Designing a nanobody against a Bacillaceae RNA-binding protein, one swap at a time

The chemical problem at this site is a mixed surface. The target, an RNA-binding protein from Bacillaceae, offers the binder many lysines, whose positive charges invite acidic partners. Between them lie small greasy or neutral patches made of isoleucine, leucine, proline and threonine. A binder has to satisfy both kinds of surface at once, and the questions below ask which side chains do so. Structures and outcomes alike are computed, not measured, so whether any of these designs really binds is unknown.

Target sequence: MNNRKKIPLRKCIGTGEMKPKKEMIRIVRSKEGEVSIDPTGKKSGRGAYLSLSEEAINAAKKKNSLSNHLDADVPASIYDELLELAAKEKK

Starting nanobody sequence: QVQLVETGGGLVQPGGSLKLSCAASGSISSFDLLGWYRQAPGKQRELVATMLGGISFISEDSVKGRFTISRDNAKNTVYLQMNSLKPEDTAVYYCNAENFDYDDPEYWGQGTQVTVSS

In silico complex, binder last:
């Protein structure tokens, strides 16, 4: 019984793996069409979650899954920023 | 129950610097998100900076390169270093902490006033 915490899970758009939100970053397209990184998960718009790992980021880039899901072009700068963040997060 | 208390606000001339501190009554390492928001008179509260785990984000181009968020887990304290301050940075600054867990509450401090004026 219990004090068990309920941790929300989301599908990683790169690998398809279900993971806790706290291990991933949200990328959002605003109603105006701007694509940005959303660390709080609170920005308005269509969003997707992606694990902060080189593997997941490169998989999403290769599959174009983020652009397809957001129905928008994802600037290369977004992928560059995500890879930079993944490098900071690594172990 | 965690309490957050902001300090370090005050009156500063344009071009000046302030370092805000947010002291937590409990461990800050257990929070998924730690952040600073601000609210100027007549405006809605806006995100300034946040940390997701160990990764920092600055929310707006207008403060990018001038503000830095950091933390000291041993002191259970979150900081906002503000450099090159401008009159438009005048606001009440609030510390925020939360988890993504469905049942965990979001915590806010009472705020600290920052005024940038000659």

Residues are numbered sequentially along each chain as shown. In the starting model, the binder's first loop places D32 on the target's K22 and L33 on T40. Its second loop sets T50 on P39 and T40, I55 on E89, and F57 on I25, P39 and L85. In the third loop, F100 lies on K21 and K22, Y102 meets K6 and P8, D101 rests on K5, D104 forms a salt bridge with K5, and E98 and E106 both form salt bridges with K42.

What happens if two third-loop acids lose their charge, through D104G/E106M? Predicted affinity stays about level, so the start remains the best design so far. D104 gives up its salt bridge with the target's K5, and G104 makes no steady contact. E106 gives up its bridge with K42, which M106 only brushes. Perhaps the remaining acids, including E98 on K42, supply enough negative charge; the pair was tested only together.

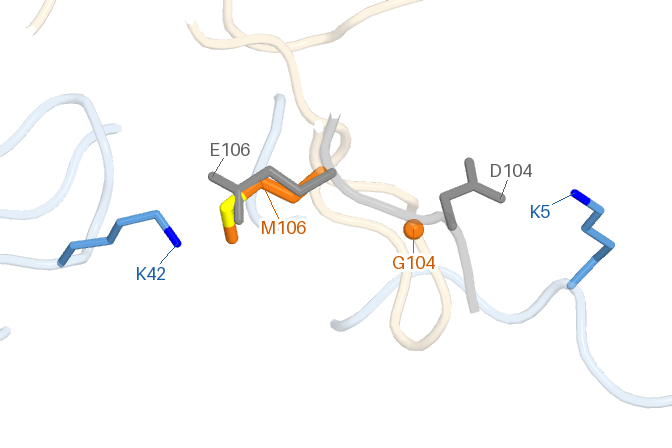
The binder's D104G and E106M swaps near the target's K5 and K42, with old side chains in gray, new ones in orange and target residues in blue. The close-ups each come from a single predicted structure, whose polar contacts are dashed; the text counts only contacts that most of the models share.

Can the acid at position 32 be one carbon longer, as in D32E? Predicted affinity falls, and D32 stays. In the best design so far, D32 sits against the target's K22; the model gives E32 no reliable placement. Charge is unchanged, so the likelier problem is the extra length.

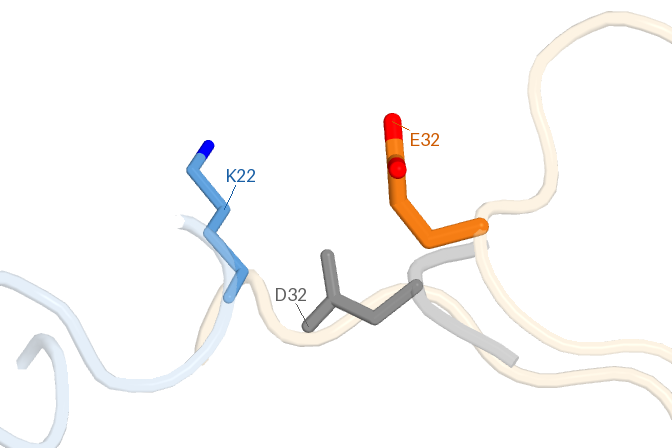
The binder's D32E swap beside the target's K22.

How does the site take two polar replacements for greasy side chains, L33S/F57E? This is a predicted loss, and neither swap is kept. L33 had covered the target's T40, while F57 had covered I25, P39 and L85. Neither new side chain is placed with confidence. A small polar serine and a charged glutamate probably suit these neutral neighbors poorly, though the test cannot divide the blame.

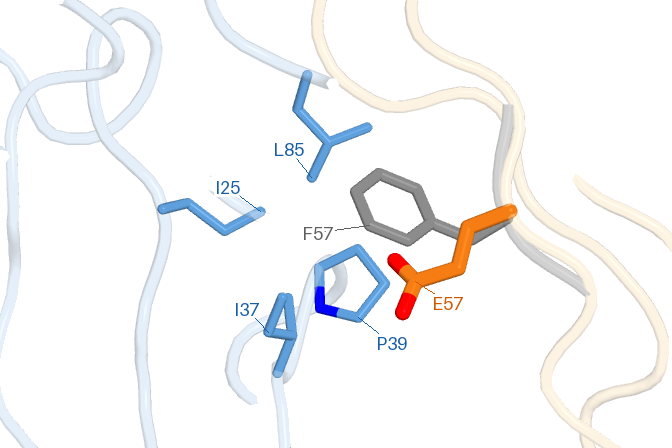
The binder's F57E swap, laid onto the earlier design's pose, near the target's I25, I37, P39 and L85.

What if the first loop gains an aromatic ring, the second a smaller side chain and the third a large ring, with L33Y/L52V/D101W? Predicted affinity falls, so the start is still the one to beat. Before the change, L33 lay on the target's T40, L52 lightly touched K22, M24 and P39, and D101 rested on K5. None of the three replacements has a trustworthy position. D101W also removes a negative charge near a lysine, which may contribute, but three changes at once leave the cause open.

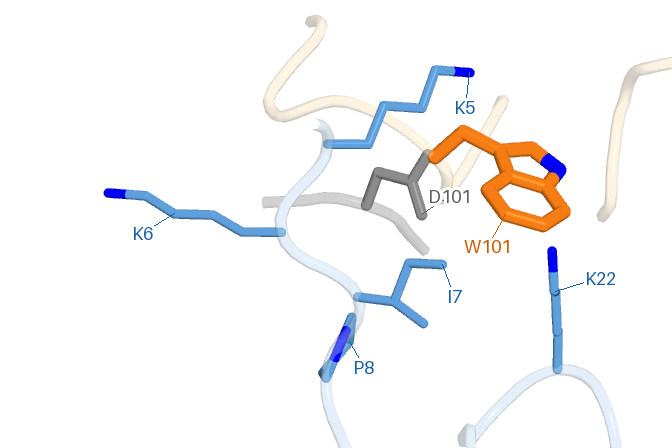
The binder's D101W swap, laid onto the earlier design's pose, near the target's K5, K6, I7, P8 and K22.

Is a reshaped greasy side chain acceptable at 33 when an acid nearby is lengthened, as in L33I/D103E? The answer is a predicted loss, and the pair is dropped. L33 had its contact with the target's T40, whereas D103 had no steady partner to lose. The new side chains cannot be placed reliably. Isoleucine is as greasy as leucine but branches differently, so shape may matter at 33; the accompanying D103E keeps that tentative.

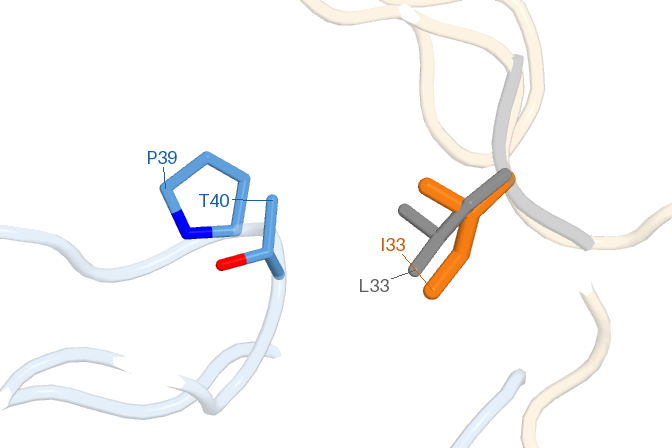
The binder's L33I swap, laid onto the earlier design's pose, near the target's P39 and T40.

Does position 100 need its aromatic ring, or will the small, polar F100T do? Predicted affinity falls, and F100 stays. The phenylalanine lies across the target's K21 and K22, while the threonine has no dependable pose. As this swap stands alone, the loss belongs to it, and the likely reason is that threonine offers much less surface to cover those lysines.

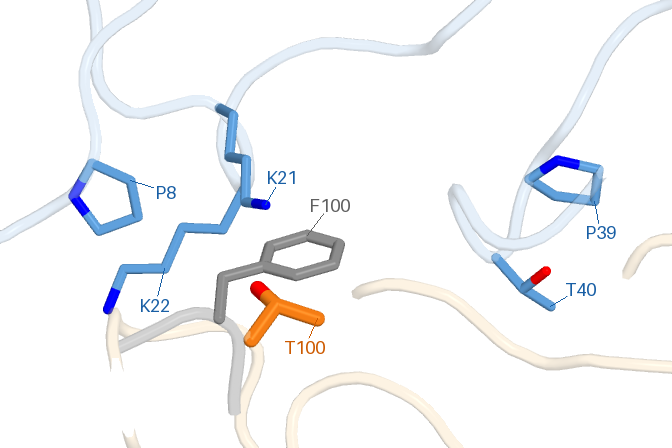
The binder's F100T swap near the target's P8, K21, K22, P39 and T40.

What does a larger ring in the second loop do when a third-loop acid becomes a small polar residue, L52F/D104S? Predicted affinity rises, and both swaps carry forward. L52 had only grazed the target's K22, M24 and P39; F52 rests firmly on I25, P39 and L52 of the target. Meanwhile S104 loses the salt bridge with K5, and the binder's F57 lets go of I25. The added greasy contact at 52 plausibly helps, but the pair was not separated.

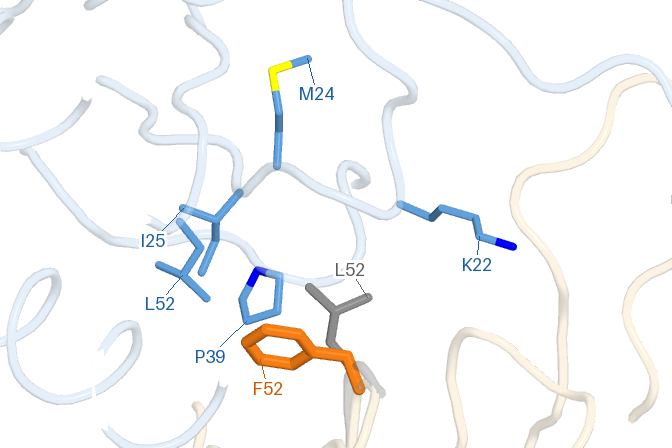
The binder's L52F swap near the target's K22, M24, I25, P39 and L52.

Can a long, positive side chain find a use at the empty position 54, with G54R? Predicted affinity is essentially unchanged, so G54 remains. Glycine has no steady target contact, while R54 hydrogen-bonds to the backbone of the target's K91. Nearby, the binder's F52 trades I25 for K22. One possible reading is that the new bond is offset by placing a positive charge among lysines.

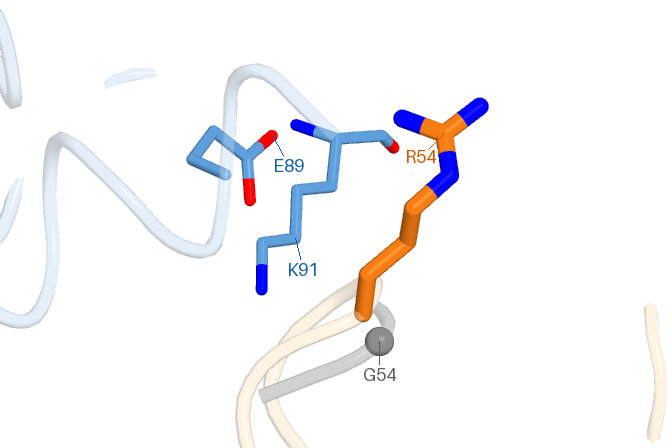
The binder's G54R swap near the target's E89 and K91.

Would an acid at position 102, facing a lysine-rich stretch, improve on tyrosine, as in Y102D? It makes no real predicted difference, and Y102 is retained. The tyrosine covers the target's K6 and P8, and its backbone hydrogen-bonds with the backbone of K6. D102 only skims those two residues. Losing this much contact without a predicted penalty suggests that the tyrosine contributes little here.

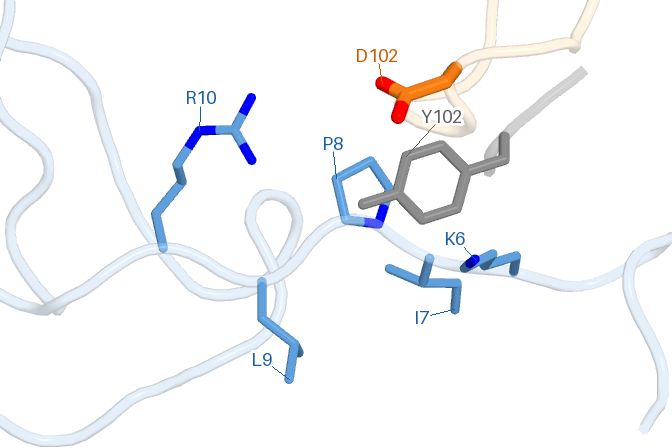
The binder's Y102D swap near the target's K6, I7, P8, L9 and R10.

How sensitive is position 33 to a slightly shorter greasy side chain, L33V? Predicted affinity falls, and L33 holds its place. The leucine touches the target's T40, and the valine has no clear pose. Here nothing else changes, so the loss is valine's own. Both side chains are greasy, which points to size or shape, not polarity.

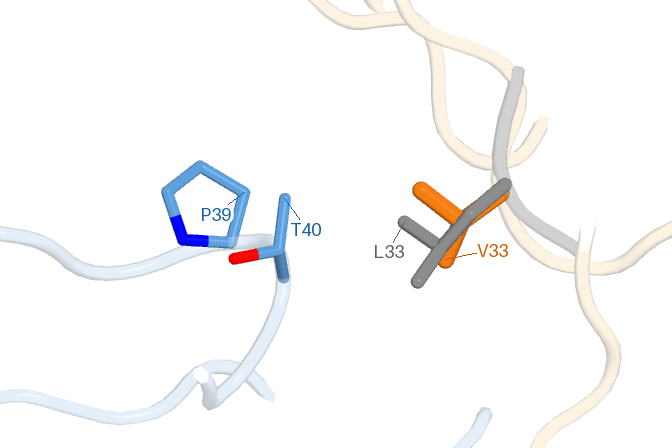
The binder's L33V swap near the target's P39 and T40.

What if both rings change, one growing and one gaining a hydroxyl, in F52W/F100Y? This brings a large predicted loss, and both phenylalanines stay. F52 had lain on the target's I25, P39 and L52, and F100 on K21 and K22. Neither new ring is confidently positioned. Aromatic character alone is evidently not enough, but the test cannot say which swap does more harm.

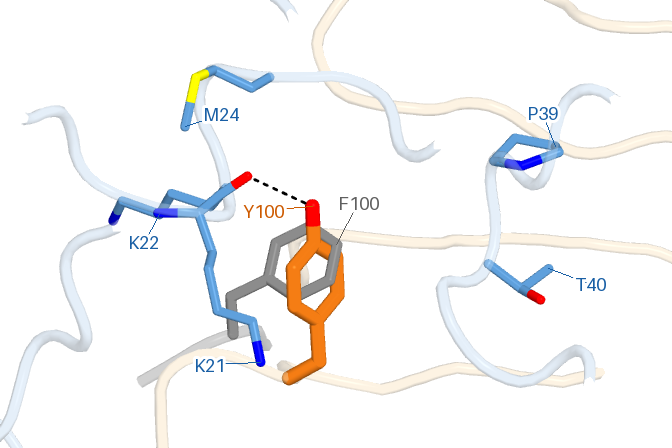
The binder's F100Y swap near the target's K21, K22, M24, P39 and T40.

What follows from reshaping a greasy side chain at 55, making 101 small and polar, and returning the acid at 104, with I55L/D101S/S104D? Predicted affinity rises, and all three swaps join the best design so far. L55 keeps the target's K88 and E89 and adds L85. D101 had merely grazed K6, I7 and P8, whereas S101 hydrogen-bonds to the backbone of K6. Position 104 has no steady contact before or after, and F57 exchanges I37 for I25. Leucine's added greasy contact may help, though no swap can be credited alone.

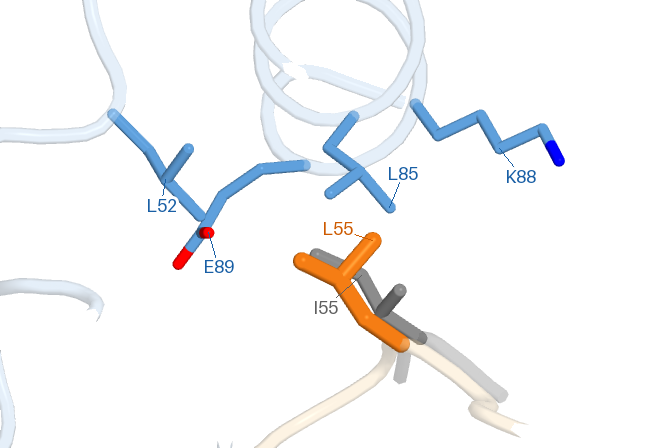
The binder's I55L swap near the target's L52, L85, K88 and E89.

Does G54R fare differently in this changed setting? No: predicted affinity again holds level, and glycine stays. R54 now hydrogen-bonds to the backbone of both E89 and K91 on the target, where G54 had no steady contact. The extra bonding brings no visible benefit, perhaps because the neighboring lysines repel the arginine's charge.

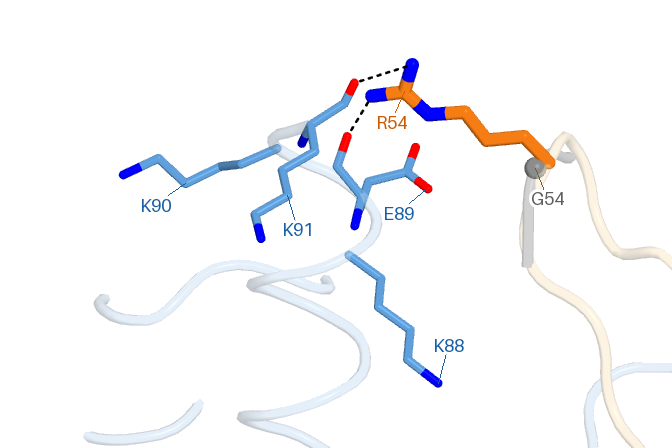
The binder's G54R swap near the target's K88, E89, K90 and K91.

Can the greasy ring at 52 give way to a long, charged side chain, F52K? It can, with a predicted gain, and K52 is kept. F52 had been resting on the target's P39. K52 keeps that contact and adds hydrogen bonds to the backbone of K22 and M24, while the binder's L47 loses its touch on T40. Since this swap is alone, the gain is its own; a likely reason is that lysine can form polar bonds that phenylalanine's side chain cannot.

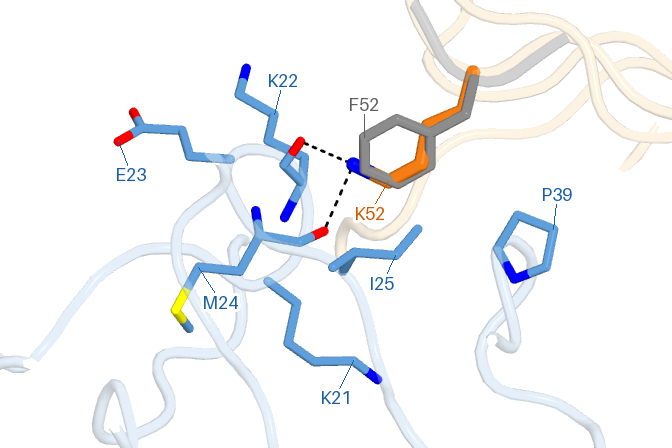
The binder's F52K swap near the target's K21, K22, E23, M24, I25 and P39.

With a lysine now at 52, is there a case for G54R? Predicted affinity is once more about the same, so G54 remains. R54 hydrogen-bonds to the backbone of the target's E89 and lies against K91. Elsewhere, D104 regains a salt bridge with K5, but K52 loses its contact with P39. That exchange may help explain the even result.

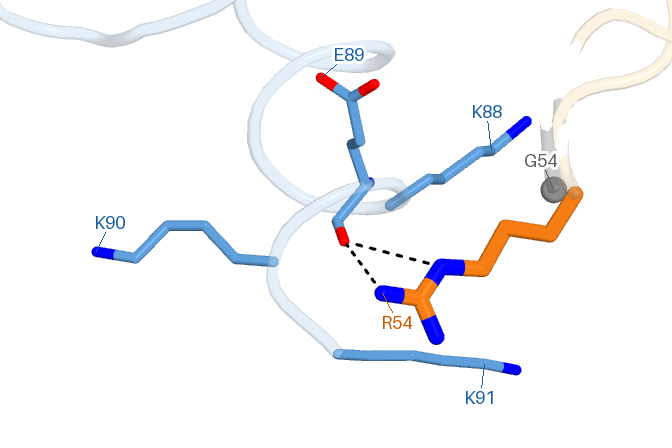
The binder's G54R swap, in the design carrying K52, near the target's K88, E89, K90 and K91.

What becomes of position 102 if its tyrosine turns into a positive side chain, Y102K, close to the target's own positive residues? Predicted affinity rises, and K102 carries forward. Y102 had covered the target's K5, K6 and P8, with a backbone-to-backbone hydrogen bond to K6; K102 has no steady target contact at all. The contacts do not explain this gain, and simple charge attraction would argue against it.

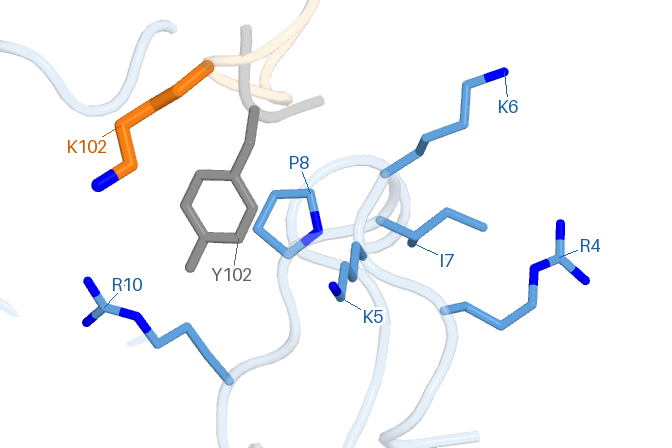
The binder's Y102K swap near the target's R4, K5, K6, I7, P8 and R10.

Would a bigger ring at 100, together with a restored acid at 101, strengthen the third loop, as in F100W/S101D? The result is a large predicted loss, and neither swap is kept. W100 still covers the target's K21, K22 and T40, and even adds G41. S101 had only brushed K6 and P8, and D101 has no steady contact. These contacts do not account for so large a fall, and the two swaps remain entangled.

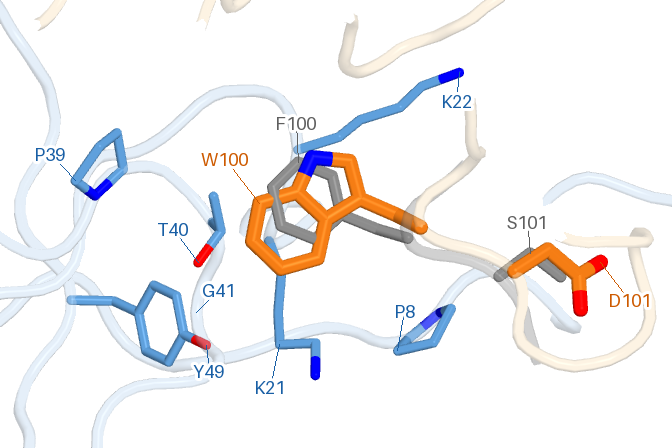
The binder's F100W and S101D swaps near the target's P8, K21, K22, P39, T40, G41 and Y49.

The overall best is therefore the design carrying K52, L55, S101 and K102, with D104 back as it began. Its predicted affinity is far above the start's, and its modelled interface is moderately confident.

Best design's sequence: QVQLVETGGGLVQPGGSLKLSCAASGSISSFDLLGWYRQAPGKQRELVATMKGGLSFISEDSVKGRFTISRDNAKNTVYLQMNSLKPEDTAVYYCNAENFSKDDPEYWGQGTQVTVSS

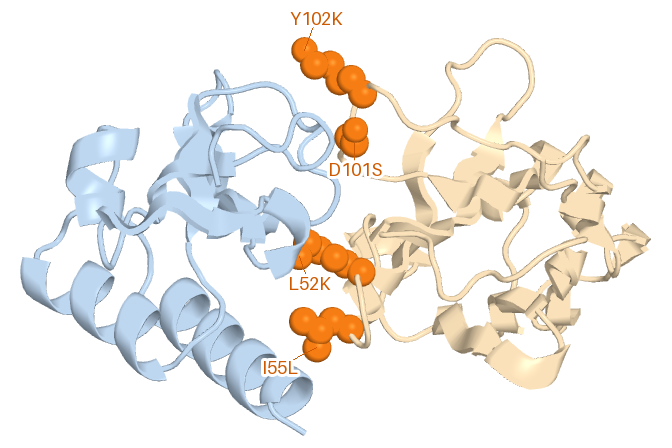
The whole final complex, with the target in pale blue, the binder in pale orange and the side chains that differ from the start as orange spheres.

What does this target want from a binder? The predictions favor a compact greasy side chain at 33, against the target's T40: leucine beats valine in a clean test, and serine, tyrosine and isoleucine fail in company with other swaps. At 100 they favor phenylalanine over K21, K22 and T40. Threonine loses on its own, while tyrosine and tryptophan appear only in pairs that lose heavily. At 32, a short acid beside K22 is preferred to a longer one.

In the second loop, position 52 does best with lysine, which reaches the backbone of K22 and M24 while resting on K22 and P39. Leucine at 55, on L85, K88 and E89, and phenylalanine at 57, on I25, P39 and L85, look suitable, but both were tested only alongside other changes. T50, on P39 and T40, was never varied.

Acids suit K42, where E98 and E106 form salt bridges, yet losing E106 and D104 together costs little in prediction, so not every bridge is essential. Position 102 favors lysine for reasons the contacts leave unclear, and arginine at 54 adds bonds without adding predicted affinity. The broad advice is to keep the well-fitted greasy anchors, to avoid resizing them casually, and to remember that more contacts do not always mean stronger predicted binding.